# Side-chain replacements in a nanobody against a PIN domain protein

The target is a PIN domain-containing protein from the Parcubacteria group: MRALVDADFLVALAKEDDSNHQKALVKVAELKDATIFITPFTVSEAVTVLSYKVSQNAARALLTSLRQKNFIELPMDKATIEQADKIFLTRKERGVSWIDRFNAALVKSYRLDCILSFDKFYKKVGIPDLF

The starting nanobody, numbered sequentially rather than by an antibody scheme, is: QVQLQESGGGLVQAGGSLRLSCAASGSSGRILSTDWDRQAPGKQRELVATILNNGFTYYADSVKGRFTISRDNAKNTVYLQMNSLKPEDTAVYYCNALVKLRSGNLDRYWGQGTQVTVSS

Predicted structure:
Amino acid sequence: MRALVDADFLVALAKEDDSNHQKALVKVAELKDATIFITPFTVSEAVTVLSYKVSQNAARALLTSLRQKNFIELPMDKATIEQADKIFLTRKERGVSWIDRFNAALVKSYRLDCILSFDKFYKKVGIPDLF
Amino acid sequence: QVQLQESGGGLVQAGGSLRLSCAASGSSGRILSTDWDRQAPGKQRELVATILNNGFTYYADSVKGRFTISRDNAKNTVYLQMNSLKPEDTAVYYCNALVKLRSGNLDRYWGQGTQVTVSS
Repeated sequence: MRALVDADFLVALAKEDDSNHQKALVKVAELKDATIFITPFTVSEAVTVLSYKVSQNAARALLTSLRQKNFIELPMDKATIEQADKIFLTRKERGVSWIDRFNAALVKSYRLDCILSFDKFYKKVGIPDLF
Repeated sequence: QVQLQESGGGLVQAGGSLRLSCAASGSSGRILSTDWDRQAPGKQRELVATILNNGFTYYADSVKGRFTISRDNAKNTVYLQMNSLKPEDTAVYYCNALVKLRSGNLDRYWGQGTQVTVSS
């Protein structure tokens, strides 16, 4: 199984009072043999959120852990960024997430099996989130 | 458009080896990743191996440790070295690539497939 990890999943793992903390722990145990893909955008978002919501120490610990894991980092590719830009620029409603479009484009283009995320958007666009 | 041509398939005894080649040709477009898929009779097509343009590789669990994907940029060719072949590796093997087109869109291109048959 090949899964892309989203920042909200990483935050849920690292923040003990996150409403999804237990779901994230269970999912990690179920996916111990999965190949996990990550992007630099996801790393930066997750550590920034932890710095704001928990502590700088928690954010530093997460960053160190992510740099030591055997995650497969997807290359930052201008084509995928441009694809996310195109989708984002066609939307006029408030609250559109650029990073959701970027992650969805990666899952589809690289033929990943699922995303580790709690965002309902991914099911709506046909990407399994395994929850 | 990018065109992909597989070669190197054939009949081999169990325990043997084959090397598949995927030669890319045609104008335009940057290949972002190249995959090998396989389809056995009566089964769904499955991903076997991936090589990303940054050199990272992925293997399905069923072939990990036995198959190796590699790229020769000078020849514009991706290889799949298949060692310790088993009868269950019998399938049509498809090369396919994720390509950025001149339009800026991404699309996936497929070869015609090459038959691999492993006899017991």

Every structure and binding outcome here comes from computation, and none from measurement.

1. Does threonine in place of Arg108, in the binder's CDR3, improve binding? No, the prediction is a large regression. Arg108 hydrogen-bonds to the backbone of target Ser109 and lies against target Arg111, despite their like charges. The mutant has no reliable pose, perhaps because threonine can neither reach nor bond as arginine does. The starting design remains the template, the best design so far, from which the next mutant is made.

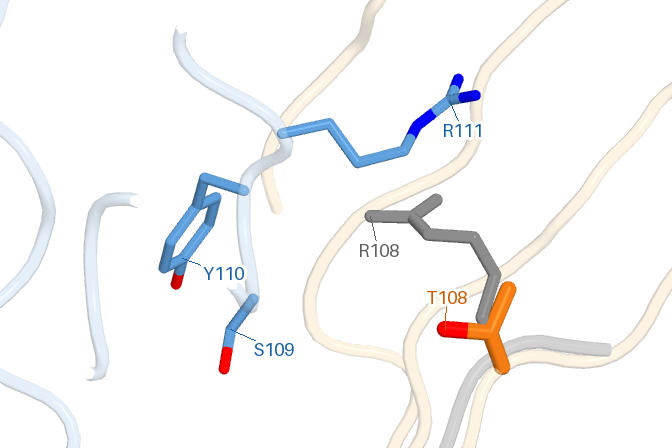
Threonine in place of Arg108, laid onto the template's pose near target Ser109, Tyr110 and Arg111, with the old side chain gray, the new one orange and target residues blue. In every panel, a dashed line is a polar contact in that particular model; the text goes by what most predictions agree on, which may be fewer bonds.

2. What do you think: does methionine in place of Phe56, in CDR2, make the binder stick better? Yes, predicted binding improves. Phenylalanine rests on target Ile72, while methionine also reaches Glu73. Nearby, binder Leu52 gains contact with target Leu74, and binder Tyr58 with target Phe37. A flexible chain may let CDR2 settle more closely than a rigid ring does. Met56 joins the template.

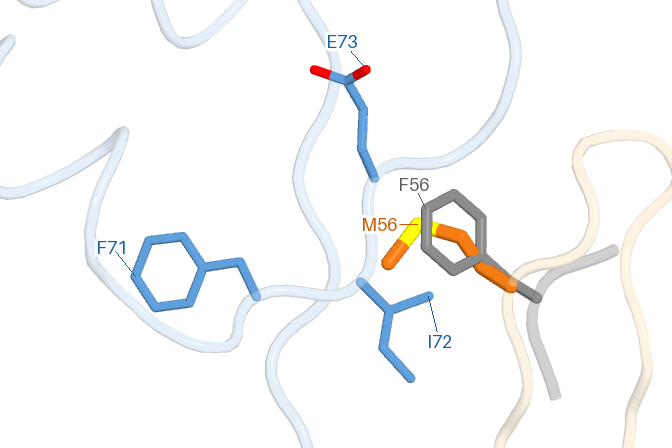
Methionine in place of Phe56, with target Phe71, Ile72 and Glu73.

3. Is the mutant with threonine in place of Tyr58, also in CDR2, a stronger binder than the template? Yes, it is predicted to be stronger. Tyrosine touches target Arg2, Thr35, Phe37 and Ile72, and threonine keeps all of these except Arg2. A compact side chain seems to fit this surface, mostly made of strands, more comfortably. Thr58 is carried forward.

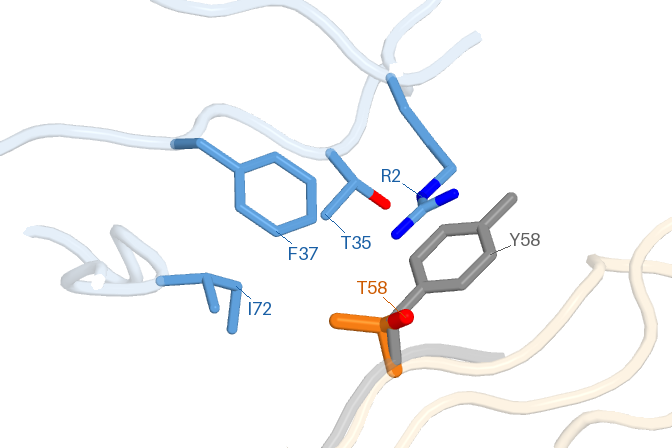
Threonine in place of Tyr58, with target Arg2, Thr35, Phe37 and Ile72.

4. Could arginine in place of Gly104, in CDR3, cost the binder some of its grip? No, the modelled grip stays about as before. Glycine only grazes target Ala79, and arginine merely brushes target Glu82, without a salt bridge. Binder Asn53 loses its contact with target Pro75, and binder Asn105 its hydrogen bond to target Lys86, at no evident net cost. Position 104 appears peripheral, and the template keeps glycine.

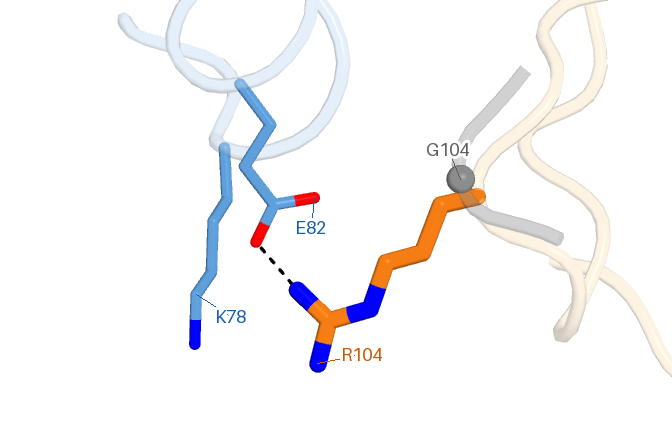
Arginine in place of Gly104, with target Lys78 and Glu82.

5. Would aspartate in place of Leu52, in CDR2, hurt how the binder sticks? Yes, it is predicted to hurt badly. Leucine nestles against target Leu74 and Tyr110, whereas the mutant cannot be placed with confidence. Burying a carboxylate there would probably strip away its water without offering an opposite charge in return. Leu52 stays.

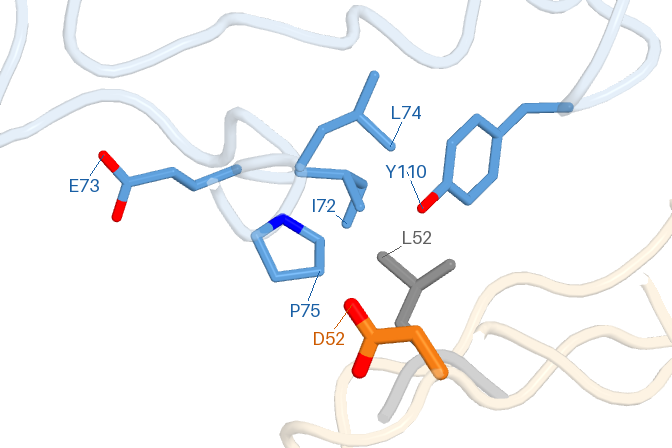
Aspartate in place of Leu52, laid onto the template's pose near target Leu74, Pro75 and Tyr110.

6. Would leucine in place of Thr58 count as an affinity-maturing replacement? No, it sharply erodes predicted affinity. Leucine keeps the contacts with target Phe37 and Ile72 but trades Thr35 for Arg2. Along CDR2, binder Leu52 leaves target Leu74, binder Asn53 leaves target Pro75, and binder Asn54 loses its hydrogen bond to the backbone of target Glu73. Both leucine and tyrosine reach Arg2 and fare worse than threonine, which suggests that bulk here hinders the loop's seating. Thr58 stays.

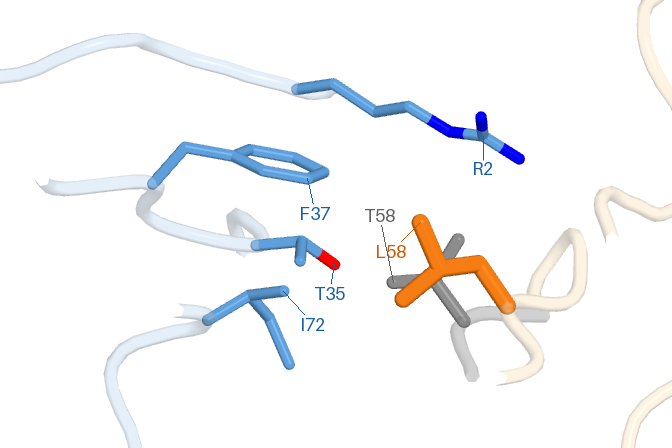
Leucine in place of Thr58, with target Arg2, Thr35, Phe37 and Ile72.

7. Does methionine in place of Arg108 represent an improvement? No, it is a large computed regression. Arginine's contacts with target Ser109 and Arg111 disappear, and the binder adopts a different pose, with methionine against target Lys32. Methionine is long but its side chain cannot donate a hydrogen bond, so length alone seems insufficient here. The template is unchanged.

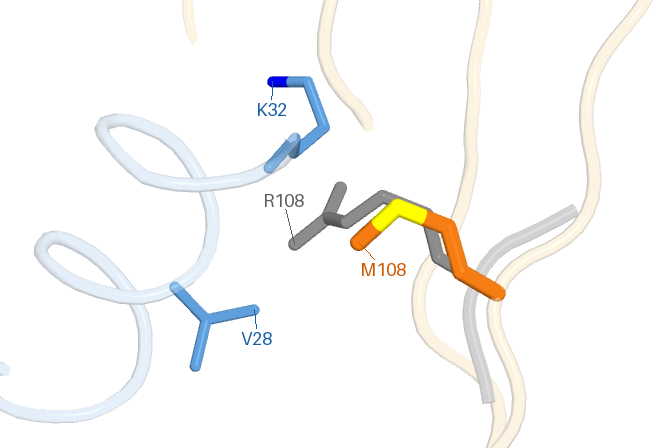
Methionine in place of Arg108, with the old binder laid onto the new pose near target Val28 and Lys32.

8. Take three replacements together: glutamate in place of Thr50 and phenylalanine in place of Asn54 in CDR2, and methionine in place of Lys100 in CDR3. Does the binder stick better? No, predicted binding is far worse. In the template, Thr50 hydrogen-bonds to target Arg2, and Asn54 bonds to the backbone of target Glu73 while resting on Pro75. Binder Lys100 lies on target Ala79 and forms a salt bridge with Glu82. The mutant changes all these polar side chains and yields no dependable pose, so we cannot assign the blame. None of the replacements is kept.

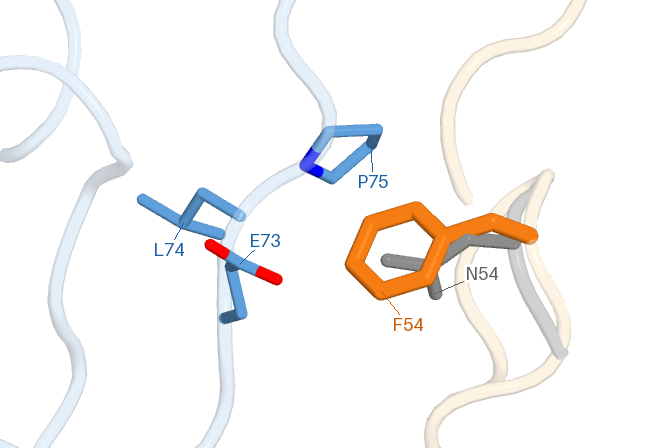
Phenylalanine in place of Asn54, laid onto the template's pose near target Glu73, Leu74 and Pro75.

9. Does isoleucine in place of Ser33, in CDR1, give a stronger binder than the template? No, it is predicted to be much weaker. Either side chain touches target Tyr110, but with isoleucine, binder Leu52, Asn53 and Asn54 lose the same contacts as they do with leucine at position 58. The larger, branched side chain may prop CDR2 away from the target. Ser33 stays.

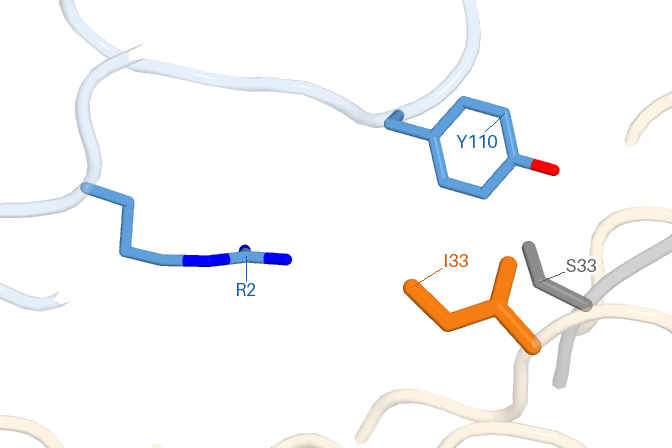
Isoleucine in place of Ser33, with target Arg2 and Tyr110.

10. Could glycine in place of Asn96, in CDR3, loosen the binder's grip? No, the expected grip is about the same. Asparagine hydrogen-bonds to target Arg111, while glycine makes no consistent contact. The bond appears dispensable, perhaps because binder Asp35 and Asp37 already hold that arginine through salt bridges. With nothing gained, the template keeps Asn96.

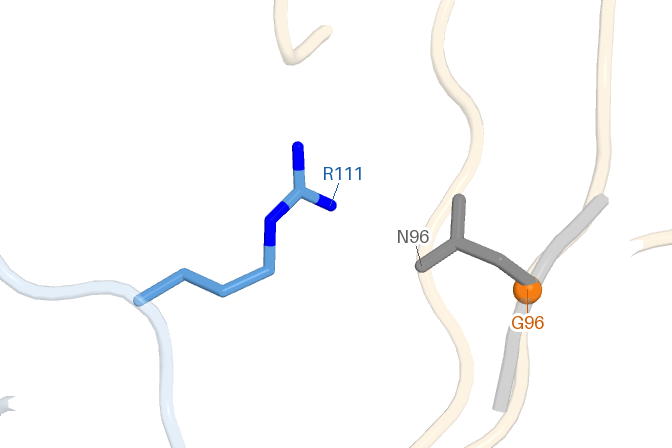
Glycine in place of Asn96, with target Arg111.

11. Would lysine in place of Leu52 hurt binding? Yes, the predicted harm is severe. Leucine's fit against target Leu74 and Tyr110 gives way to a complex with no trustworthy arrangement. Since aspartate also fails, the likely problem is a charge of either sign on this hydrophobic patch. Leucine is retained.

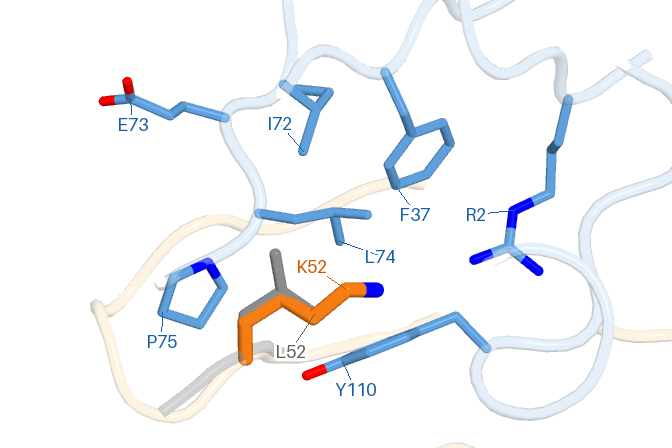
Lysine in place of Leu52, laid onto the template's pose near target Glu73, Leu74, Pro75 and Tyr110.

12. Would alanine in place of Arg108 mature affinity? No, computed affinity falls steeply. A methyl group cannot reproduce arginine's bond to the backbone of target Ser109 or its reach along Arg111, and no convincing pose emerges. Together with threonine and methionine, this suggests that the position needs both length and a hydrogen-bond donor at the tip. Arg108 stays.

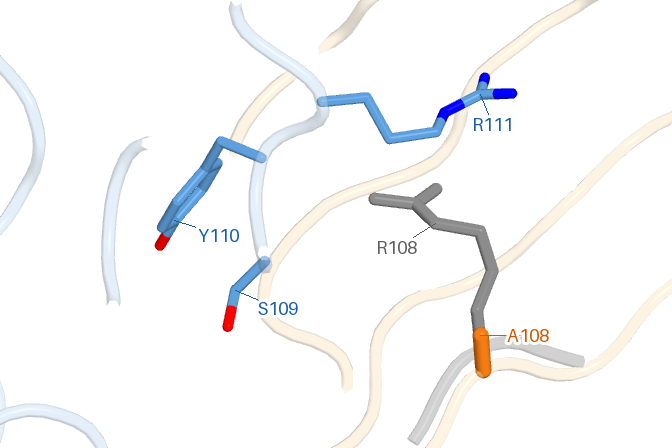
Alanine in place of Arg108, laid onto the template's pose near target Ser109, Tyr110 and Arg111.

13. Is it an improvement to combine lysine in place of Arg30 in CDR1, serine in place of Asn53 in CDR2, and glutamine in place of Lys100 in CDR3? Yes, predicted binding improves. Arg30, salt-bridged to target Asp77 in the starting design, only skims Asp77 and Ala79 in the template, and lysine restores the bridge. Binder Asn53 rests on target Pro75, whereas serine just grazes Pro75 and Asp77. Binder Gln100 still lies on target Ala79, but exchanges lysine's salt bridge for hydrogen bonds to Glu82 and the Ala79 backbone. The new polar contacts may explain the gain, though no replacement can be credited alone. All three enter the template.

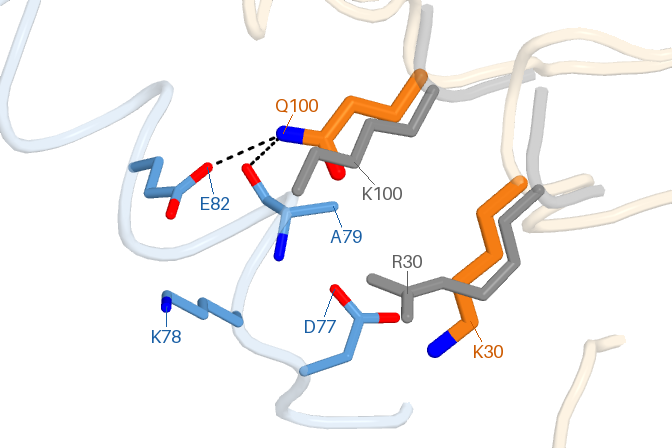
Glutamine in place of Lys100 and lysine in place of Arg30, with target Asp77, Lys78, Ala79 and Glu82.

14. What about glutamate in place of Thr50 and arginine in place of Met56 in CDR2, with tyrosine in place of Ser103 in CDR3: does the binder stick better? No, modelled binding is far worse. In the template, Thr50 now only brushes target Arg2, Met56 lies across target Ile72 and Glu73, and the Ser103 backbone hydrogen-bonds to target Lys86. The mutant's placement is uncertain, possibly because new charges disturb CDR2's packing. Both mutants carrying Glu50 fare badly, but neither isolates it. The template stands.

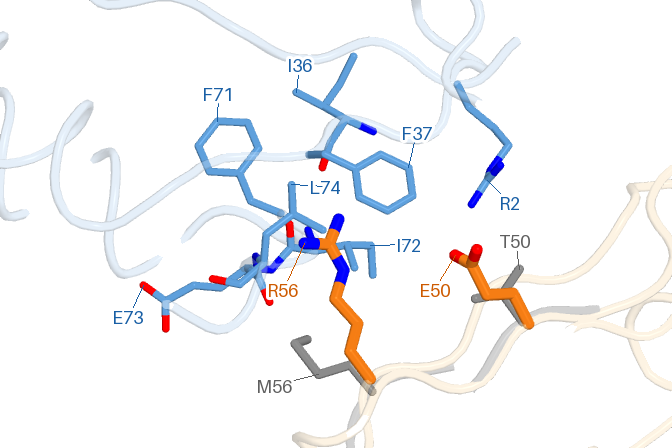
Arginine in place of Met56 and glutamate in place of Thr50, laid onto the template's pose near target Arg2, Phe37, Ile72 and Glu73.

15. On the updated template, does leucine in place of Thr58 make a stronger binder? No, it is again predicted to be much weaker. Leucine once more trades target Thr35 for Arg2 while keeping Phe37 and Ile72. This time binder Ser33 parts from target Tyr110, and binder Leu52 from target Leu74 and Pro75. Losses in both backgrounds strengthen the inference that bulk here displaces neighboring contacts. Thr58 stays.

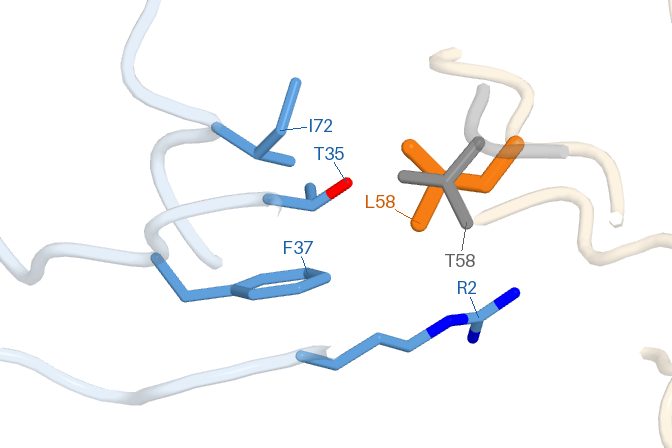
Leucine in place of Thr58, beside target Arg2, Thr35, Phe37 and Ile72.

The best design overall is mutant 13, which carries Lys30, Ser53, Met56, Thr58 and Gln100. Its interface is modelled with confidence, and it is predicted to bind far better than the starting nanobody.

Its sequence is: QVQLQESGGGLVQAGGSLRLSCAASGSSGKILSTDWDRQAPGKQRELVATILSNGMTTYADSVKGRFTISRDNAKNTVYLQMNSLKPEDTAVYYCNALVQLRSGNLDRYWGQGTQVTVSS

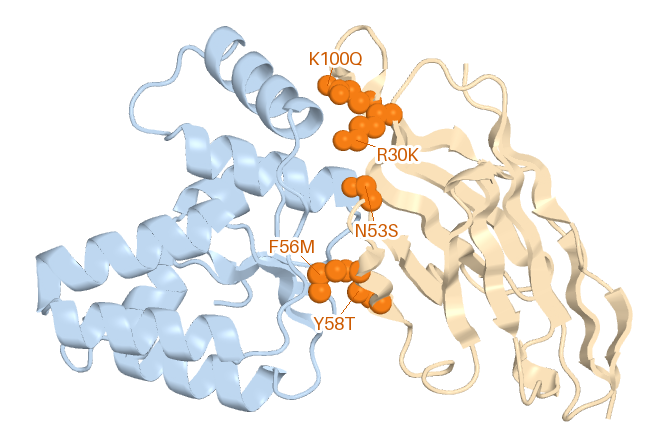
The whole final complex, with the target pale blue, the binder pale orange and the side chains that differ from the start as orange spheres.

So what does this target want from a binder? The predictions favor a closely seated CDR2: hydrophobic leucine at 52 against target Leu74, Pro75 and Tyr110, flexible methionine at 56 over target Ile72 and Glu73, and compact threonine at 58 on target Thr35, Phe37 and Ile72. They also favor a small serine at binder position 33 beside target Tyr110, and arginine at 108 to reach the backbone of target Ser109.

Around these, the favored design pairs binder Asp35 and Asp37 with target Arg111, Lys30 with target Asp77, Asn54 with the backbone of target Glu73, and Gln100 with target Ala79 and Glu82, although their separate contributions are untested. The replacements tried at binder positions 96 and 104 matter little. The predictions argue against charge at 52, bulk at 33 or 58, and giving up Arg108, and they suggest caution with combinations containing Glu50.